The starting design is a 64-residue minibinder whose three helices sit against a DUF3168 domain-containing protein from Bradyrhizobium.

Target sequence: MSDTPVLATFPATIQLTAQHVADQIIAAFEGGSNYWIEEVTPKKGRELAKERPWYACPNVWSGDFLIEIKVQEDKAYELTPASIKTGLDYLSKQAASRIAEIVEENGDAETGDVFLQACLFGDIVYG

Starting binder sequence: RPMGIKELAEEFKRQGIKDKEVEDLFEELLDISERYGKPNIKEWKRVKEKLERNPVFQKFMASQ

A model of the two together, with the target as the first chain:
Amino acid sequence: MSDTPVLATFPATIQLTAQHVADQIIAAFEGGSNYWIEEVTPKKGRELAKERPWYACPNVWSGDFLIEIKVQEDKAYELTPASIKTGLDYLSKQAASRIAEIVEENGDAETGDVFLQACLFGDIVYG
Amino acid sequence: RPMGIKELAEEFKRQGIKDKEVEDLFEELLDISERYGKPNIKEWKRVKEKLERNPVFQKFMASQ
């Protein structure tokens, strides 16, 4: 990347819906993140799902969810509403193109993986 | 964007394609998604690989 000086800095408001979140979780759980996830345990929020699979239902992501994601035998992380905010903060600062993929609905399995890692770790750890 | 298993199953059904193996594999994937804990992710991969190798499913995907 060139060392061109910054021309302008501007704020933007981007709104994510529960459906946008559900789409990324679908991409991650159904392929993008399977290489590092060992277990997914919905401790809270699954009861809001009206159909299968539970994680495809936007109602889950609109609520006060708590999803345990085990990455190794002795390490588990919690996916919560606060995690989403952490992930969006990371992506907006370090990978804004991924935000665009999410809101424009033109991402892929890697988009979902990056989203999930940003939410859980505040960084990209795997891959 | 890739379609999730729910969307794929709905579209397969909407198109009226009749294939019991594919229908059973979709149902199995949906059932696995509702069961949690080890080894659910391994079962998912095994069943999804069976679906992806099925000729009727391959033709369906090619038409998408």

All structures and binding effects here are computed, not measured, and may be mistaken. Target residues are always labelled as such; the others belong to the binder.

In helix 1, I5 lies against target E30 and K6 forms a salt bridge with target E51. Helix 2 presents acids to two arginines: E27 and D31 pair with target R52, and E34 with target R46. From helix 3, I41, W44 and K45 cover the surface around target E30, N34 and E38.

Round 1 tries G4→H + K6→H, and predicted binding is greatly reduced. H4 adds a ring against target I26 just before helix 1. H6 loses the lysine's salt bridge to target E51 and only grazes target R52 and P53. Either the added bulk or the missing charge could be responsible, and the starting design is retained.

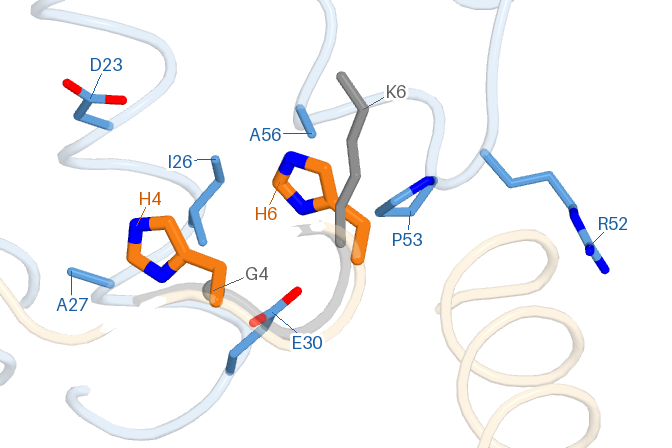
G4→H + K6→H near target I26, E30, R52 and P53, with old side chains in gray, new ones in orange and target residues in blue. Only one of the repeated predictions is pictured each time, with dashes for its possible hydrogen bonds; the text counts only contacts that most of the models share.

In round 2, Y36→L + I41→K leaves predicted binding essentially unchanged. Loop residue 36 gives up its packing against target P42 and R46. In helix 3, K41 still leans on target E38 but trades the isoleucine's other contacts for a hydrogen bond to the backbone of target I37. Losses and gains may cancel. Substitutions that merely tie are not carried forward.

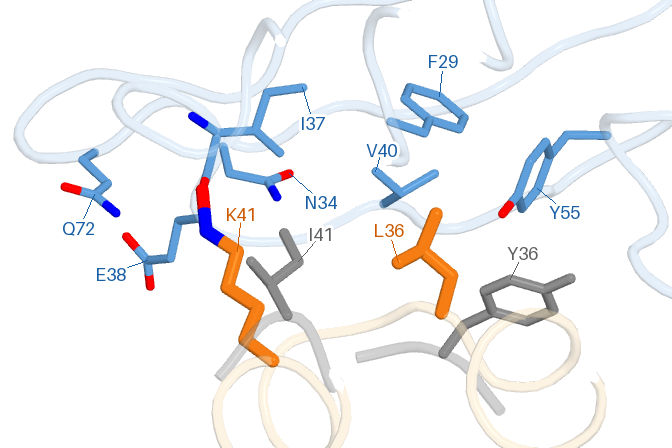
Y36→L + I41→K, shown with target N34, I37, E38 and V40.

Round 3, R1→M + K38→D, ranks lower. The first residue remains peripheral but no longer approaches target D23, while D38 in the loop after helix 2 presses against target E39. Both substitutions remove a positive charge near a target acid, and one adds a negative charge, so poorer electrostatics is a plausible cause.

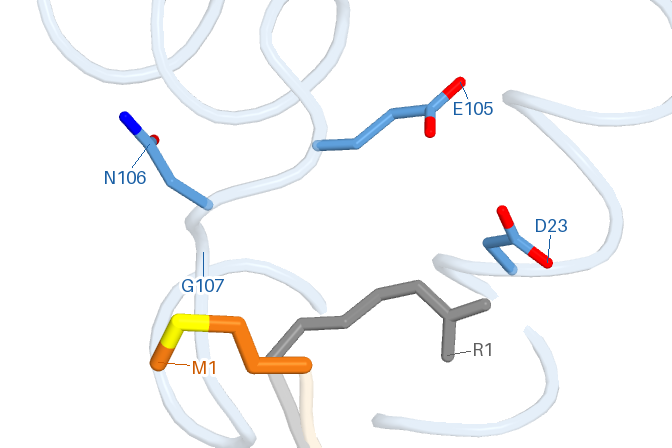
R1→M beside target D23, E105, N106 and G107.

Round 4 introduces G4→V + G37→K, which is predicted to be severely damaging. V4 lodges against target I26 and P53, whereas K37, like the glycine it replaces, only skims the surface. Both bulkier residues at position 4 have now accompanied large losses, suggesting that glycine's size or backbone freedom matters there, although neither is tested alone.

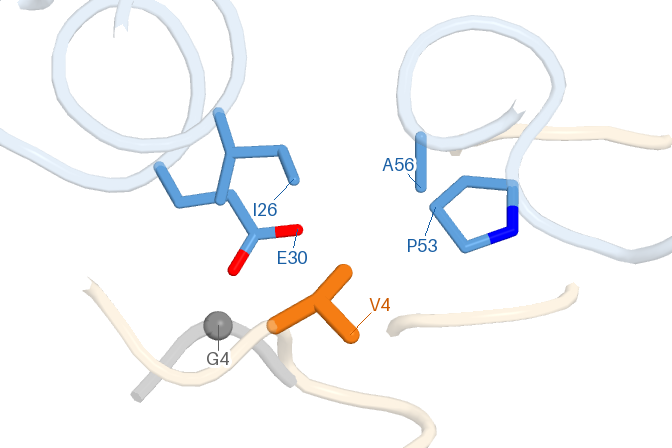
G4→V among target I26, E30, P53 and A56.

In round 5, L30→K + K38→L is predicted to be tolerated, without gain. K30 abandons the leucine's contact with target R52, K6 slips off target P53, and L38 only brushes target V40. The nonpolar contact at position 30 of helix 2 thus seems dispensable.

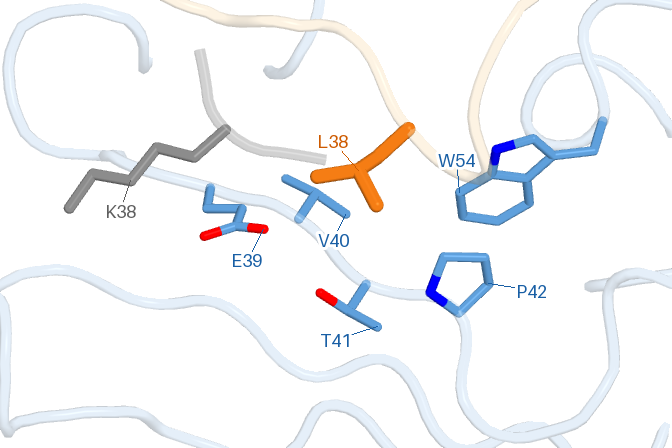
K38→L near target E39, V40 and T41, with the old binder overlaid on the new pose.

With P2→S + K38→R in round 6, the design ranks about the same. R38 reaches target F29, resting on it and hydrogen bonding to its backbone, and also bonds to target N34. Near the N terminus, S2 loses the proline's contact with target D108. New hydrogen bonds evidently need not bring a net benefit.

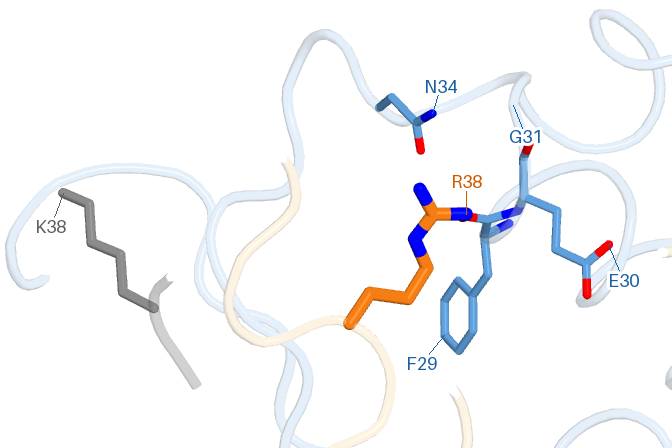
K38→R near target F29 and N34, with the old binder superimposed on the new pose.

Round 7 tests E34→D + K38→G, and predicted binding is improved. The shorter acid in helix 2 preserves the salt bridge to target R46 and the hydrogen bond to the backbone of target W54, and now nestles against target P53 as well as R52. G38 makes only glancing contacts, but may let the loop turn more easily. The two contributions cannot be separated, and both substitutions enter the best design so far.

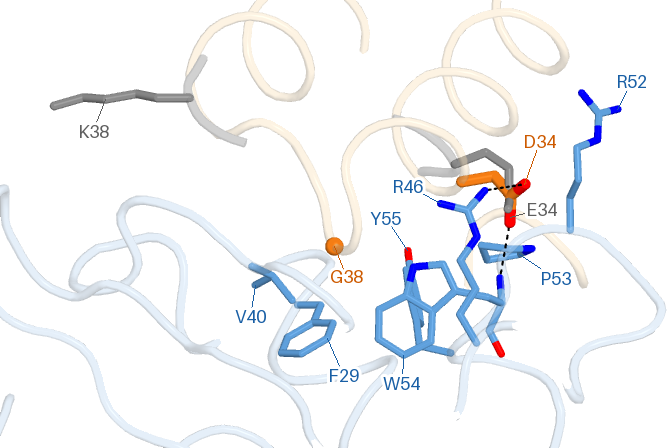
E34→D + K38→G, shown with target V40, R46, R52, P53 and W54.

In round 8, S33→Y + G37→E is predicted to boost binding. Serine lay against target P53 and Y55; the larger tyrosine spans target V40 and Y55 and hydrogen bonds to the backbone of target F29. E37 has no lasting contact, and the backbone bond to target W54 now comes from position 33 instead of 37. N40 also engages target E39 and V40, though D34 loses some contacts. Covering a nonpolar patch with a ring may explain the gain. Both substitutions are kept.

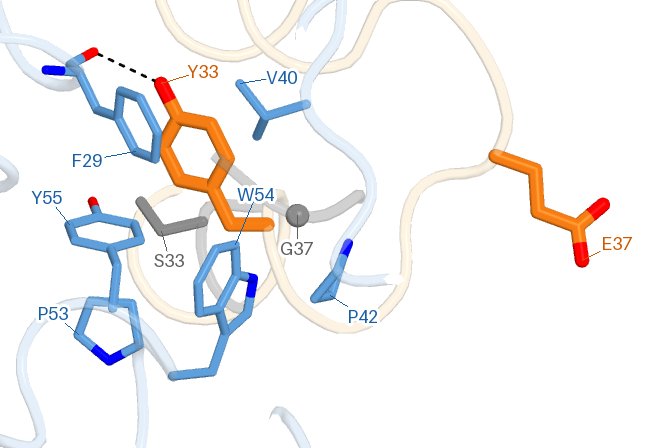
S33→Y + G37→E, shown with target F29, V40, W54 and Y55.

Round 9, Y36→G + P39→F, is computed to be unfavorable. Neither loop residue had much contact before. Now G36 hydrogen bonds through its backbone to target R46, and F39 pairs backbone to backbone with target V40. However, N40 releases target E39 and V40, and the new phenyl ring finds no firm packing, which may make the exchange a poor one.

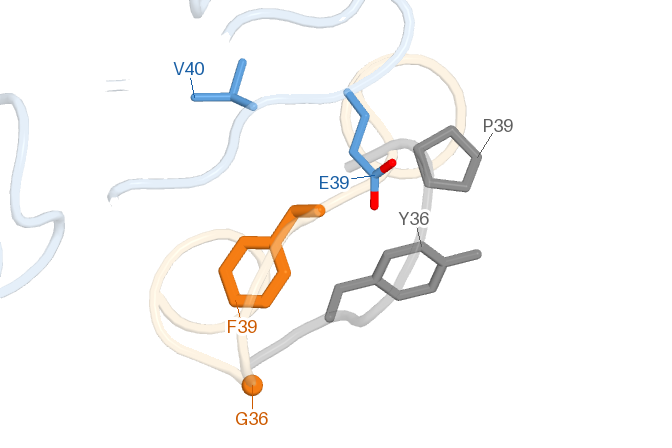
Y36→G + P39→F near target E39 and V40, with the old binder overlaid on the new pose.

Round 10 brings L30→F + K45→V, with predicted binding about unchanged. F30 extends its contact from target R52 to target P53, and V45 meets target N34 as the lysine did. Y33 loses its bond to the backbone of target F29. A larger surface at position 30 offers no evident advantage.

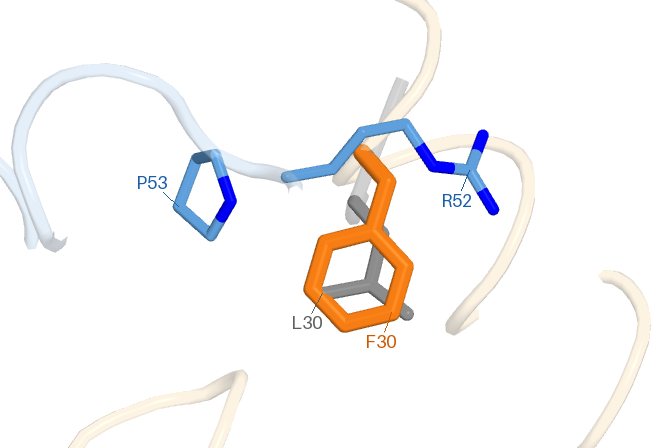
L30→F beside target R52 and P53.

In round 11, E27→R + D34→A + K45→Y is predicted to diminish binding sharply. Helix 2 loses the salt bridges from E27 to target R52 and from D34 to target R46, and R27 finds no stable partner. Y45 keeps contact with target N34 and adds target G31. The lost charge pairs are the likeliest cause, though the tyrosine cannot be excluded.

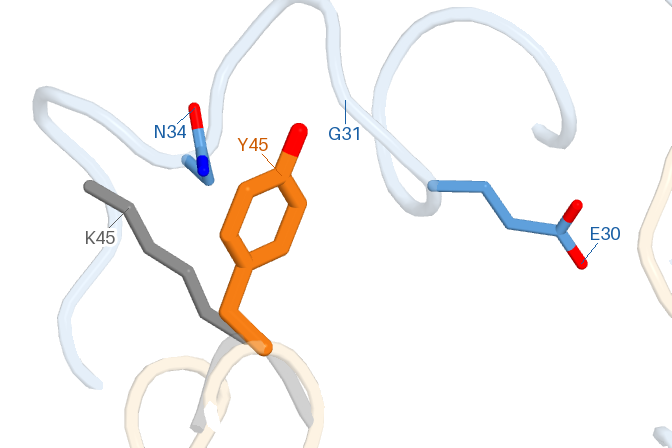
K45→Y beside target E30, G31 and N34.

Round 12, I5→L + Y33→T + G38→K, ranks far lower. L5 retains the isoleucine's contacts with target E30. T33 sits on target P53 and Y55 but lacks the tyrosine's reach to target F29 and V40. K38 settles on target E39, which N40 leaves. Uncovering target V40 may contribute, but so may a subtle change of fit at position 5 or in the loop.

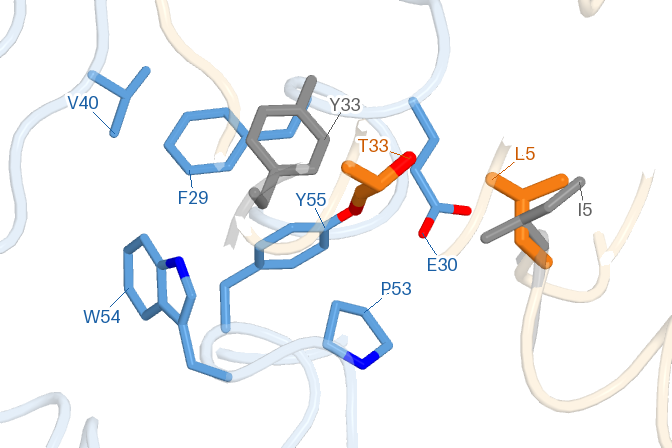
I5→L + Y33→T, shown with target F29, E30, V40, P53 and Y55.

With N40→D + K42→R in round 13, predicted binding is reduced. Asparagine lay against target E39 and hydrogen bonded to the backbone of target V40; aspartate does neither. Position 42 in helix 3 stays at the fringe of target E38. The acidic strand carrying target E38 and E39 probably disfavors the new negative charge, echoing round 3.

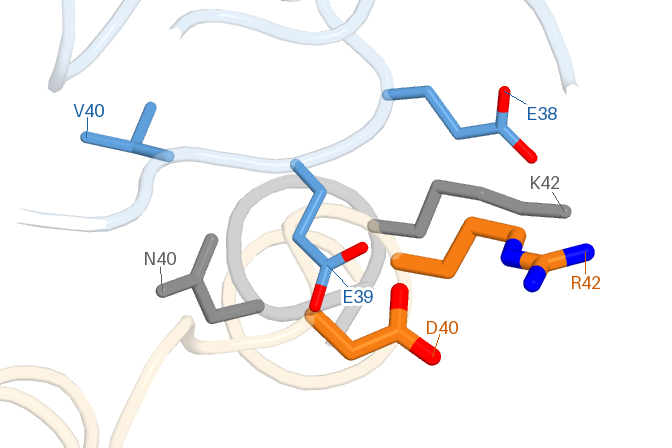
N40→D + K42→R alongside target E38, E39 and V40.

Round 14 combines Y33→A + Y36→G + P39→F and is predicted to be advantageous. A33 rests on target P53 and Y55, while F39 takes over the tyrosine's packing on target V40 and Y55 and bonds to the backbone of target V40. G36 makes little contact, and D34 regains its fit against target R52 and P53.

This design differs from that of round 9 only at position 33, so alanine makes the difference in this setting. The two rings probably compete for one patch, which F39 can occupy once the tyrosine is gone. All three substitutions join the best design so far.

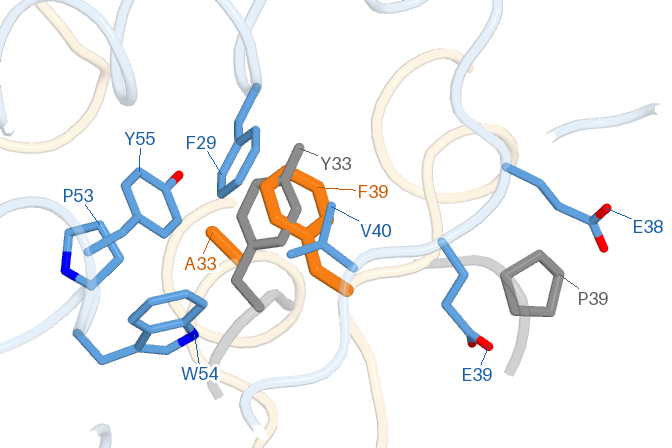
Y33→A + P39→F, shown with target F29, V40, P53 and Y55.

In round 15, L30→I + A33→G is computed to be roughly neutral. I30 maintains the contact with target R52. G33 exchanges the alanine's packing for a backbone hydrogen bond to target W54, and F39 now reaches target F29. Once the ring has room, shrinking position 33 further seems to add nothing.

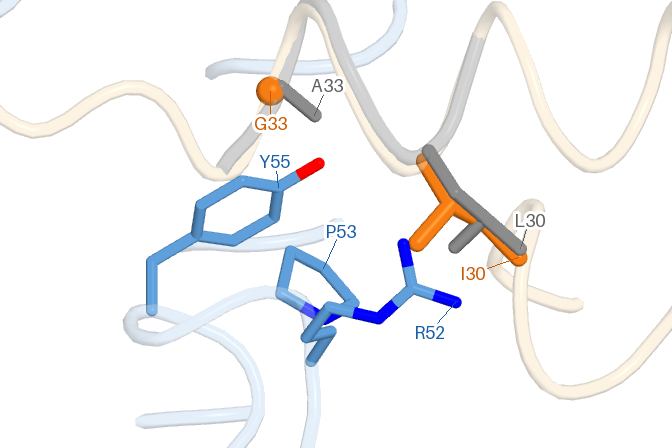
L30→I + A33→G near target R52, P53 and Y55.

Round 16, G36→V + K48→H, ranks about level with the best design so far. V36 leans on target R46, which glycine only grazed, while H48 in helix 3 loses a marginal contact with target E30. Neither side chain appears central to the interface.

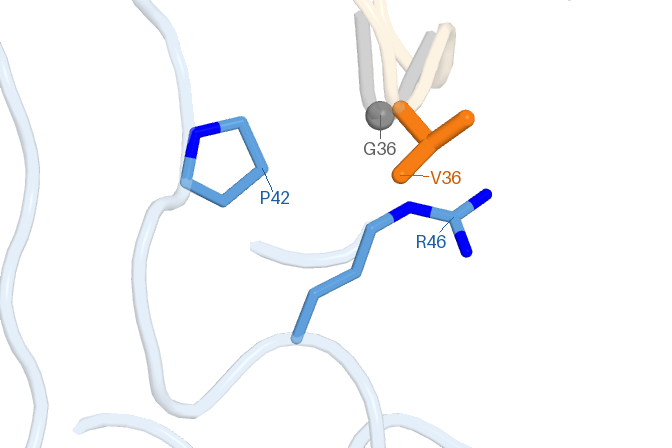
G36→V beside target P42 and R46.

In round 17, G38→K + W44→F is predicted to be tolerated but no better. K38 adds a salt bridge to target E39. F44 still lies against target E30 but, lacking the indole NH, cannot hydrogen bond to its backbone. These effects may offset each other, and the result suggests that lysine at 38 does not by itself explain round 12.

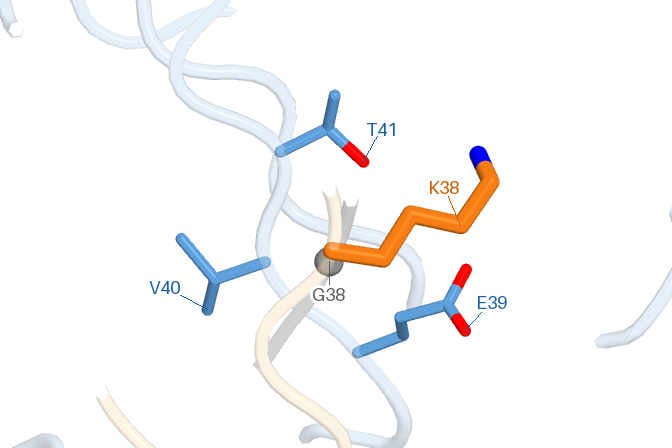
G38→K beside target E39, V40 and T41.

The best design overall comes from round 14. It carries S33→A + E34→D + Y36→G + G37→E + K38→G + P39→F, ranks far higher than the start, and has a confidently predicted interface.

Final binder sequence: RPMGIKELAEEFKRQGIKDKEVEDLFEELLDIADRGEGFNIKEWKRVKEKLERNPVFQKFMASQ

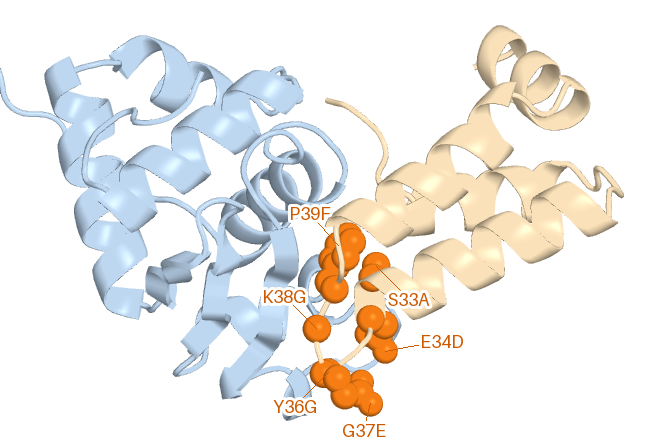
The final complex, with the target in pale blue, the binder in pale orange and side chains that differ from the start as orange spheres.

Against this target, the predictions favor an acidic face on helix 2, with E27 and D31 meeting target R52 and D34 meeting target R46. They also favor a single aromatic ring over target V40 and Y55, best supplied by F39 with a small residue at 33. On either side, the best design retains I5 and W44 on target E30, K6 paired with target E51, I41 along the backbone of target E38, and K45 at target N34. Positions 30, 36 and 48 appear permissive, as do lysine at 41 and phenylalanine at 44.

Because the substitutions come in groups, the cautions are inferences. The predictions disfavor bulk at position 4, loss of the salt-bridging charges, acids at 38 or 40 beside target E38 and E39, and either leaving the patch at target V40 and Y55 without a ring or crowding it with two.